Mutating an antibody Fv against a PTS IIB subunit from Olsenella profusa

The surface this antibody covered was built from two helices, the loop following the first of them, and a bit of strand near the N-terminus, with hydrophobic side chains lying among charged ones. It belongs to the lactose/cellobiose-specific IIB subunit of the Olsenella profusa PTS system. All structures and verdicts here came from computation, with nothing measured at the bench.

Target sequence: MRKVYLFCSAGMSTSMLAQRMQAVADEHEIPVRVDAFSVKQVDDICASDHPDVMLIGPQARFMYDSIHERHPDIPCAVIDQDDYGSLNGDRVLRQAIYLLKHEKQEGRA

Starting Fv: VH: QVQLVQSGAEVKKPGSSVKVSCKAFGGTDNVDIISWVRQAPGQGLEWMGRIFLNDGITNYAQKFQGRVTLIADKSTNTAYMELSSLRSEDTAVYYCAGQDLEEYNRGFGIWGQGTMVTVSS VL: DIQMTQSPSSLSASVGDRVTITCRASQGINKYLAWYQQKPEKAPKSLIYAASNLASGVPSRFSGSGSGTDFTLTISSLQPEDFATYYCQQALRYPYTFGGGTKVEIK

Computed backbone of the complex, before any changes:
Amino acid sequence: MRKVYLFCSAGMSTSMLAQRMQAVADEHEIPVRVDAFSVKQVDDICASDHPDVMLIGPQARFMYDSIHERHPDIPCAVIDQDDYGSLNGDRVLRQAIYLLKHEKQEGRA
Amino acid sequence: QVQLVQSGAEVKKPGSSVKVSCKAFGGTDNVDIISWVRQAPGQGLEWMGRIFLNDGITNYAQKFQGRVTLIADKSTNTAYMELSSLRSEDTAVYYCAGQDLEEYNRGFGIWGQGTMVTVSS
Amino acid sequence: DIQMTQSPSSLSASVGDRVTITCRASQGINKYLAWYQQKPEKAPKSLIYAASNLASGVPSRFSGSGSGTDFTLTISSLQPEDFATYYCQQALRYPYTFGGGTKVEIK
């Protein structure tokens, strides 16, 4: 089960987006688990649970560089603002799948 | 351009097993899932199961649960389907079919050429 | 399991005819339906995905429509190379079941 973790400063919208992503994955029987956390929890979550992909909410975009520097082995991207705002679970799940597929292939020896 | 190439035809006795290979050539970026589909002579298509090439996760049609084993070898970009306890009704062409995970709702974009398995005494 | 019922099981038509093939799912599958063409002794070939999108290299005379449970494949002007068996398939969730097929014979 691949772990797709969302990190943002706005808890309710991020939790709703994670739920919509999980609903898409369940409907199509894609073996992922989507959970949402505060962006303040990134280091603790990475130490305890080690996600396969991290998605950063657009309101926390300024933290992307520091998160990537601290966790370079975990694929990471910022969620598109329009997809986040519309809670587009399908498009954000596709972004996560892209990272699982391409950045793991390029980023791991 | 991705291509799926399957192992050659097999003739087997009832009660034995068969192992069919499916090798992906070209980039693997467009093939993340290999499904196995069979077609008995003069019949339609029947989905048997799938395997995720990157992590080996499998899902089987219930009809084949316990008799089919799907295996992925990421180092050679090859998937295998092993069918055990063969019966005459297992005589069919066995196809591997590829799917891009980014397009998880689009069916099977790439097909192998098929492998005829004949089960007879 | 989602059952796929395809009709007709066979048809004969002349070059230039409009051909319509239907497919019905036993439960709603949204737009997640694929169409395949299979010629004798060949592997299936993807024609249409997500009910209405042409696969790469497929001629524009092929089109698909529908959503939910009822779907249609149309060939607007049948050509000699369209002699084949056509299958629908639900692509929503496993087991990824197929319709029974429609054999198109050209007179």

Numbering runs sequentially along each chain, without an antibody scheme. Initially, heavy-chain CDR3 lay against target Arg94, Ile97 and Lys101, heavy-chain CDR2 reached target Arg2 and Pro31, and the light chain covered target Glu27 to Glu29. Each variant was made from, and compared with, the best design so far, called the incumbent.

1. Light-chain R93S shortened a CDR3 arginine that rested against target Glu29. In silico, affinity declined relative to the starting design, which stayed the incumbent. The variant could not be placed reliably, but serine plausibly lacked the reach and positive charge that suit a neighbouring glutamate.

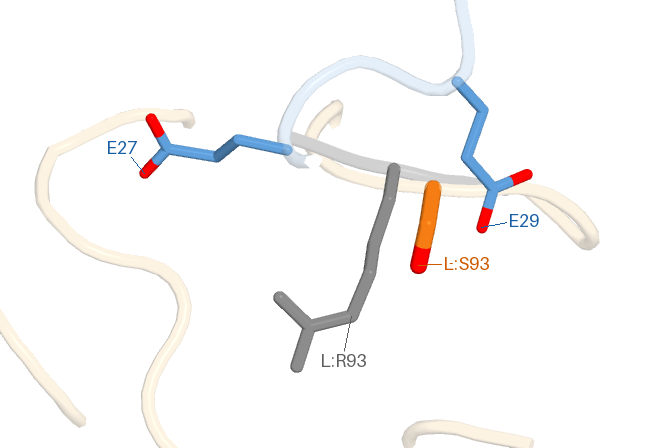
Light-chain R93S, with the old side chain in gray, the new one in orange, and target Glu27 and Glu29 in blue. Only one of the repeated predictions is pictured each time, with dashes for its possible hydrogen bonds; the text follows the consensus of the predictions, so the two can differ.

2. Heavy-chain L101F, E102L and Y104F changed CDR3. Leu101 had touched target Ile97. Glu102 had lain against target Ile97, Tyr98 and Lys101, with a salt bridge to that lysine and hydrogen bonds to His102 and, through backbone, Arg94. Tyr104 had covered target Val24, His28, Ile30, Arg94 and Ile97 and hydrogen-bonded to Asp90. Introduced into the incumbent, the trio produced a predicted gain in binding and was carried forward. Heavy-chain Phe101 added target Ile30, while the salt bridge, the bonds to His102 and Asp90, and the Val24 contact disappeared. A more hydrophobic loop probably suited the patch around target Ile30 and Ile97, though no single mutation could be credited.

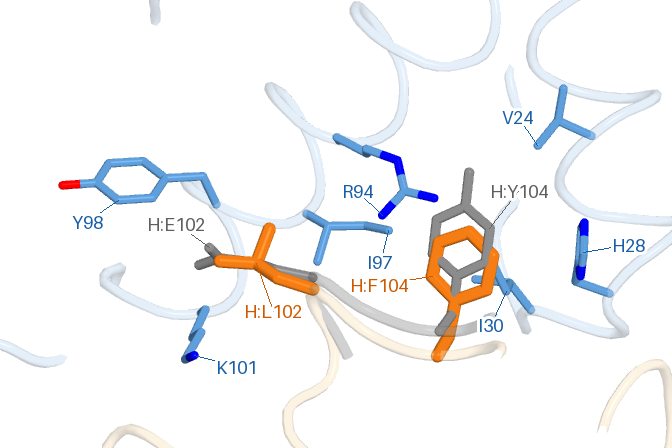
Heavy-chain Y104F and E102L with target His28, Ile30, Arg94, Ile97, Tyr98 and Lys101.

3. Heavy-chain D100K and R106L came with light-chain L92Y, all in CDR3 loops. Asp100 had formed a salt bridge with target Lys101, Arg106 had no consistent partner, and Leu92 had touched target Glu27 and His28. The prediction was much weaker binding than the incumbent's. No dependable complex emerged. Putting lysine opposite lysine was the obvious suspect, but it was not tested alone.

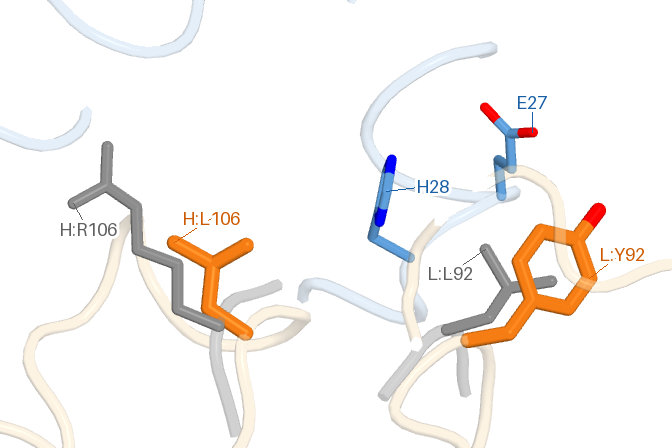
Light-chain L92Y and heavy-chain R106L, overlaid on the incumbent's pose, with target Glu27 and His28.

4. Heavy-chain D32Y and L102I were combined with light-chain Y32K. Heavy-chain Asp32, in CDR1, had paired with target Lys101, heavy-chain Leu102 had sat on target Ile97, Tyr98 and Lys101, and light-chain Tyr32 had leaned on target His28. Computed binding after these mutations was far weaker. The new contacts were uncertain, and a lost salt bridge, altered branching or a lost ring could each have contributed.

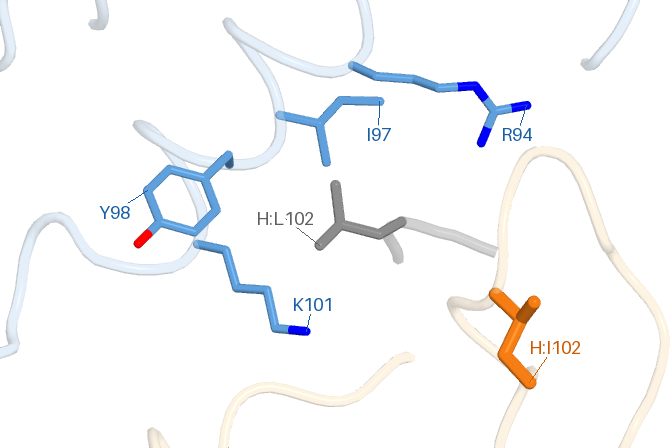
Heavy-chain L102I, superimposed on the incumbent, with target Arg94, Ile97, Tyr98 and Lys101.

5. Heavy-chain D32W, F101L and L102T replaced, respectively, an acidic partner of target Lys101, the ring on target Ile30 and Ile97, and the leucine beside target Tyr98. Here was the deal: this variant was predicted to bind much worse. With no trustworthy structure to inspect, my guess is that it gave up charge pairing and hydrophobic coverage together.

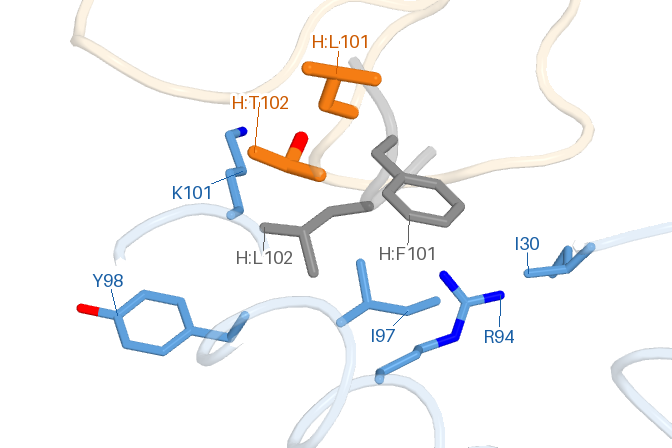
Heavy-chain F101L and L102T, laid onto the incumbent's pose, with target Ile30, Arg94, Ile97, Tyr98 and Lys101.

6. Heavy-chain N30Q and N54D accompanied light-chain R93K. Asn30 had grazed target Lys101, and Asn54 had brushed target Arg2, Leu100 and Lys101. In this incumbent, Arg93 formed a salt bridge with target Glu29. Once the binder took on these mutations, its modelled engagement was severely impaired. It had no reliable placement, and the old contacts did not readily explain so large an effect from such modest substitutions.

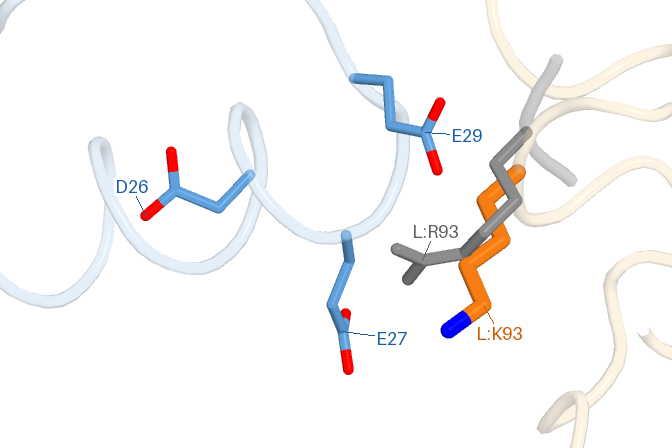
Light-chain R93K with target Asp26, Glu27 and Glu29.

7. Heavy-chain D55W replaced a CDR2 aspartate that lay against target Arg2 in a salt bridge. In silico, affinity improved greatly, and this variant became the incumbent. The tryptophan contacted target Arg2 and Leu100. Heavy-chain Ile57 also gained contact with that arginine, while light-chain Tyr94 lost a hydrogen bond to target Glu29. Covering the arginine and leucine with a broad indole was probably worth more than the ion pair.

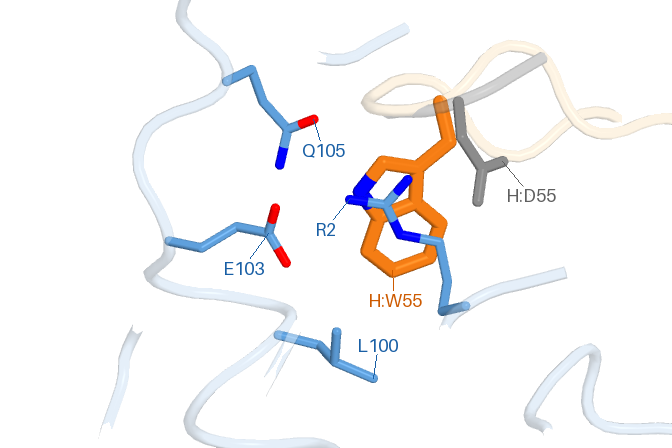
Heavy-chain D55W with target Arg2, Leu100, Glu103 and Gln105.

8. Heavy-chain N30E and R50T were joined by light-chain Y32Q. Asn30 had skimmed target Lys101, Arg50 in CDR2 had hydrogen-bonded to the backbone of target Glu29, and Tyr32 had met target His28. Introduced into the incumbent, they produced a large loss in predicted binding. The geometry was unresolved, but threonine was probably too short for the arginine's bond, and glutamine offered no ring to the histidine.

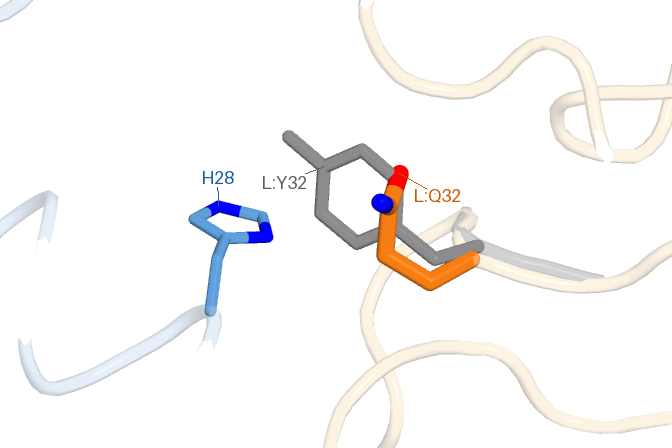
Light-chain Y32Q, overlaid on the incumbent's pose, with target His28.

9. Heavy-chain L53T and N54Q in CDR2 came with E103D in CDR3. Leu53 and Glu103 had made no steady contact, and Asn54 had only brushed target Lys101. This variant was expected to bind more strongly than the incumbent, and replaced it. Heavy-chain Gln54 hydrogen-bonded to the backbone of target Leu100, heavy-chain Asp103 grazed target Arg94, and the threonine found no steady partner. Light-chain Leu92 also gained a backbone hydrogen bond to target His28. Glutamine's extra reach may have helped, although its effect was not isolated.

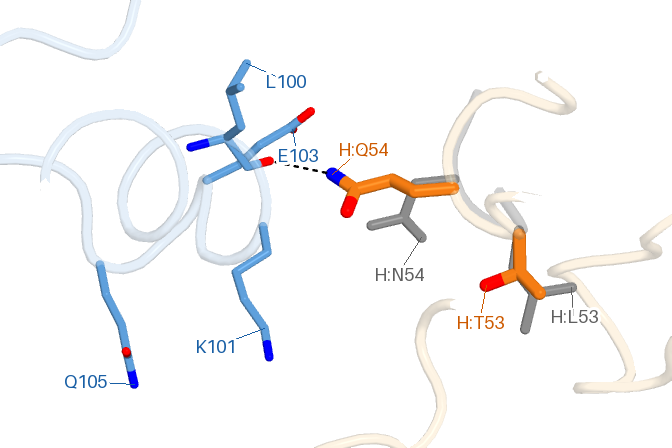
Heavy-chain N54Q and L53T with target Leu100, Lys101, Glu103 and Gln105.

10. Heavy-chain W55Y and L102D were tried with light-chain Y94R. Trp55 had covered target Arg2 and Leu100, Leu102 had touched target Ile97, Tyr98 and Lys101, and Tyr94 had held target Glu29 through packing and a backbone hydrogen bond. Predicted binding afterwards was much weaker, with no convincing arrangement of the complex. A short, charged aspartate against a hydrophobic patch was one plausible cause.

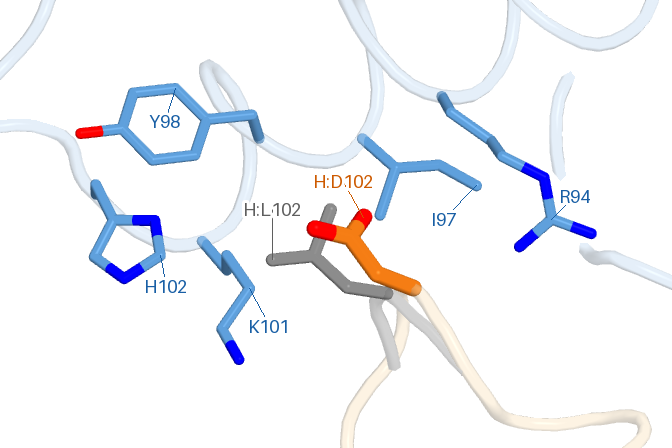
Heavy-chain L102D, superimposed on the incumbent, with target Arg94, Ile97, Tyr98, Lys101 and His102.

11. Light-chain Y32L exchanged the CDR1 ring on target His28 for an aliphatic side chain. The upshot was that the variant bound far worse in the model. Leucine scarcely reached the histidine, and heavy-chain Asn105 and light-chain Leu92 lost their packing against it too. The tyrosine therefore seemed to organise a pocket shared between the chains, which hydrophobicity alone could not maintain.

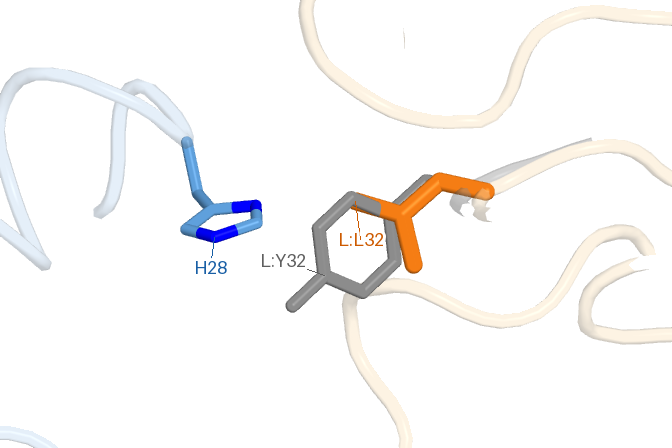
Light-chain Y32L with target His28.

12. Heavy-chain Q54P replaced the glutamine that bonded to the backbone of target Leu100. When the binder took on proline, its predicted engagement was badly impaired, and no clear binding mode remained. Proline cannot donate that hydrogen bond, and its constrained backbone may also have displaced neighbouring heavy-chain Trp55.

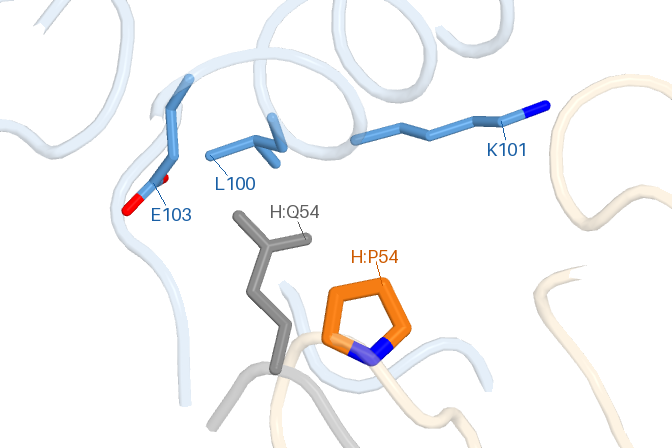
Heavy-chain Q54P with target Leu100, Lys101 and Glu103.

13. Heavy-chain R50K and I57L came with light-chain L92Q. Arg50 had bonded to the backbone of target Glu29, and Ile57 had touched target Arg2 and Pro31. Leu92 had lain against target Glu27 and His28, with a backbone hydrogen bond to the latter. In silico, affinity fell steeply relative to the incumbent. New contacts could not be assigned. The heavy-chain swaps preserved charge and hydrophobicity, so exact shape may have mattered there, or the polar light-chain glutamine may have fitted poorly.

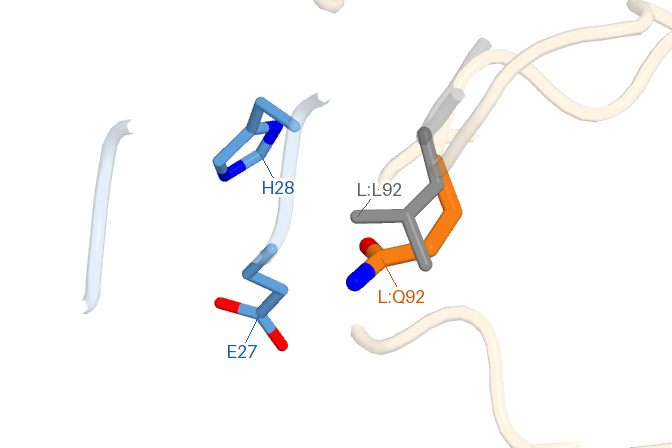
Light-chain L92Q, laid onto the incumbent's pose, with target Glu27 and His28.

14. Heavy-chain F104V was combined with light-chain Y32W and L92S. All the old residues had bordered target His28, with Phe104 also covering target Ile30, Arg94 and Ile97, and Leu92 target Glu27. Put into the incumbent, these mutations produced a large computed loss in binding. The model settled on no firm placement, perhaps because the histidine's pocket had been reshaped from several sides at once.

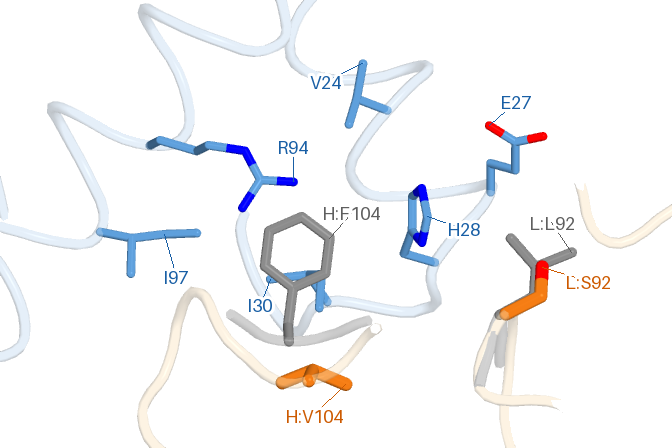
Heavy-chain F104V and light-chain L92S, overlaid on the incumbent's pose, with target Glu27, His28, Ile30, Arg94 and Ile97.

15. Heavy-chain I57F and L102V accompanied light-chain Y94E. Ile57 had contacted target Arg2 and Pro31, Leu102 the target helix around Tyr98, and Tyr94 target Glu29. The variant was expected to show far weaker binding than the incumbent. Its structure was too uncertain to interpret, though repulsion between glutamates, valine's shorter reach and crowding by phenylalanine were all candidates.

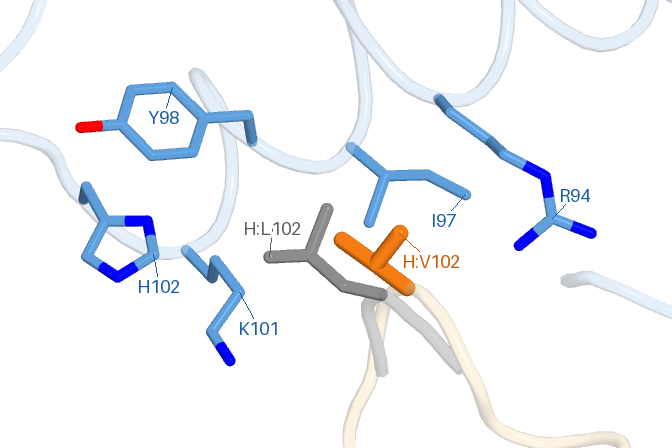
Heavy-chain L102V, superimposed on the incumbent, with target Arg94, Ile97, Tyr98, Lys101 and His102.

16. Heavy-chain F104L changed only the CDR3 ring lying among target His28, Ile30, Arg94 and Ile97. Modelled binding after this mutation was much weaker, and the complex was poorly defined. Leucine presumably lacked the broad, flat surface needed to span both helices.

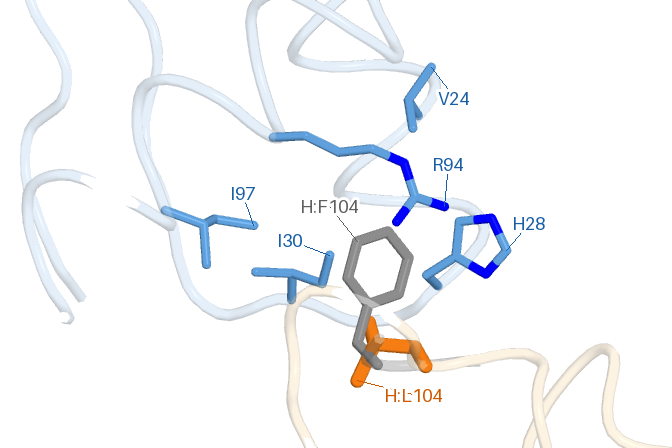
Heavy-chain F104L with target Val24, His28, Ile30, Arg94 and Ile97.

The best design overall was variant 9, predicted to bind far better than the start through a confidently modelled interface. It carried heavy-chain L53T, N54Q, D55W, L101F, E102L, E103D and Y104F, with the light chain unchanged.

Final Fv: VH: QVQLVQSGAEVKKPGSSVKVSCKAFGGTDNVDIISWVRQAPGQGLEWMGRIFTQWGITNYAQKFQGRVTLIADKSTNTAYMELSSLRSEDTAVYYCAGQDFLDFNRGFGIWGQGTMVTVSS VL: DIQMTQSPSSLSASVGDRVTITCRASQGINKYLAWYQQKPEKAPKSLIYAASNLASGVPSRFSGSGSGTDFTLTISSLQPEDFATYYCQQALRYPYTFGGGTKVEIK

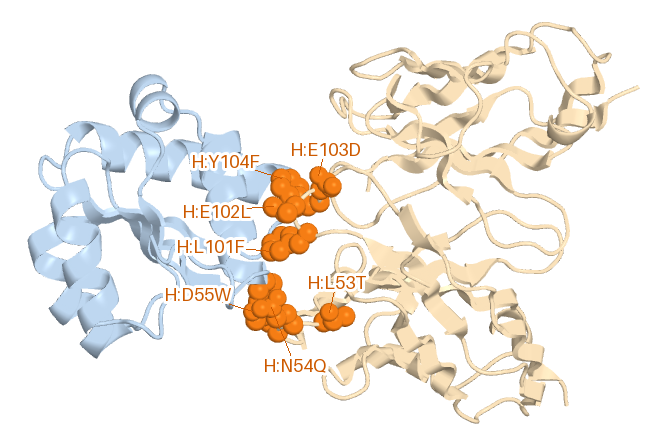
The whole final complex, with the target in pale blue, the binder in pale orange, and side chains that differ from the start as orange spheres.

For this target, the predictions favored hydrophobic coverage around target Ile30 and Ile97, supplied jointly by heavy-chain Phe101, Leu102 and Phe104. Single mutations made the clearest case for aromatics: heavy-chain Phe104 between the helices, heavy-chain Trp55 over target Arg2 and Leu100, and light-chain Tyr32 against target His28. They also favored arginine over serine at light-chain 93, beside target Glu29.

The favored design also had heavy-chain Asp32 and Asp100 paired with target Lys101, long hydrogen-bond donors at heavy-chain 50 and 54 reaching the target backbone, and packing from heavy-chain Ile57 and light-chain Leu92 and Tyr94, though that evidence came mostly from combined mutations. The predictions argued against leucine in place of the rings at heavy-chain 104 and light-chain 32, and against proline at heavy-chain 54. More tentatively, they disfavored polar or beta-branched residues in place of heavy-chain Leu102, and like charges facing target Lys101 or Glu29.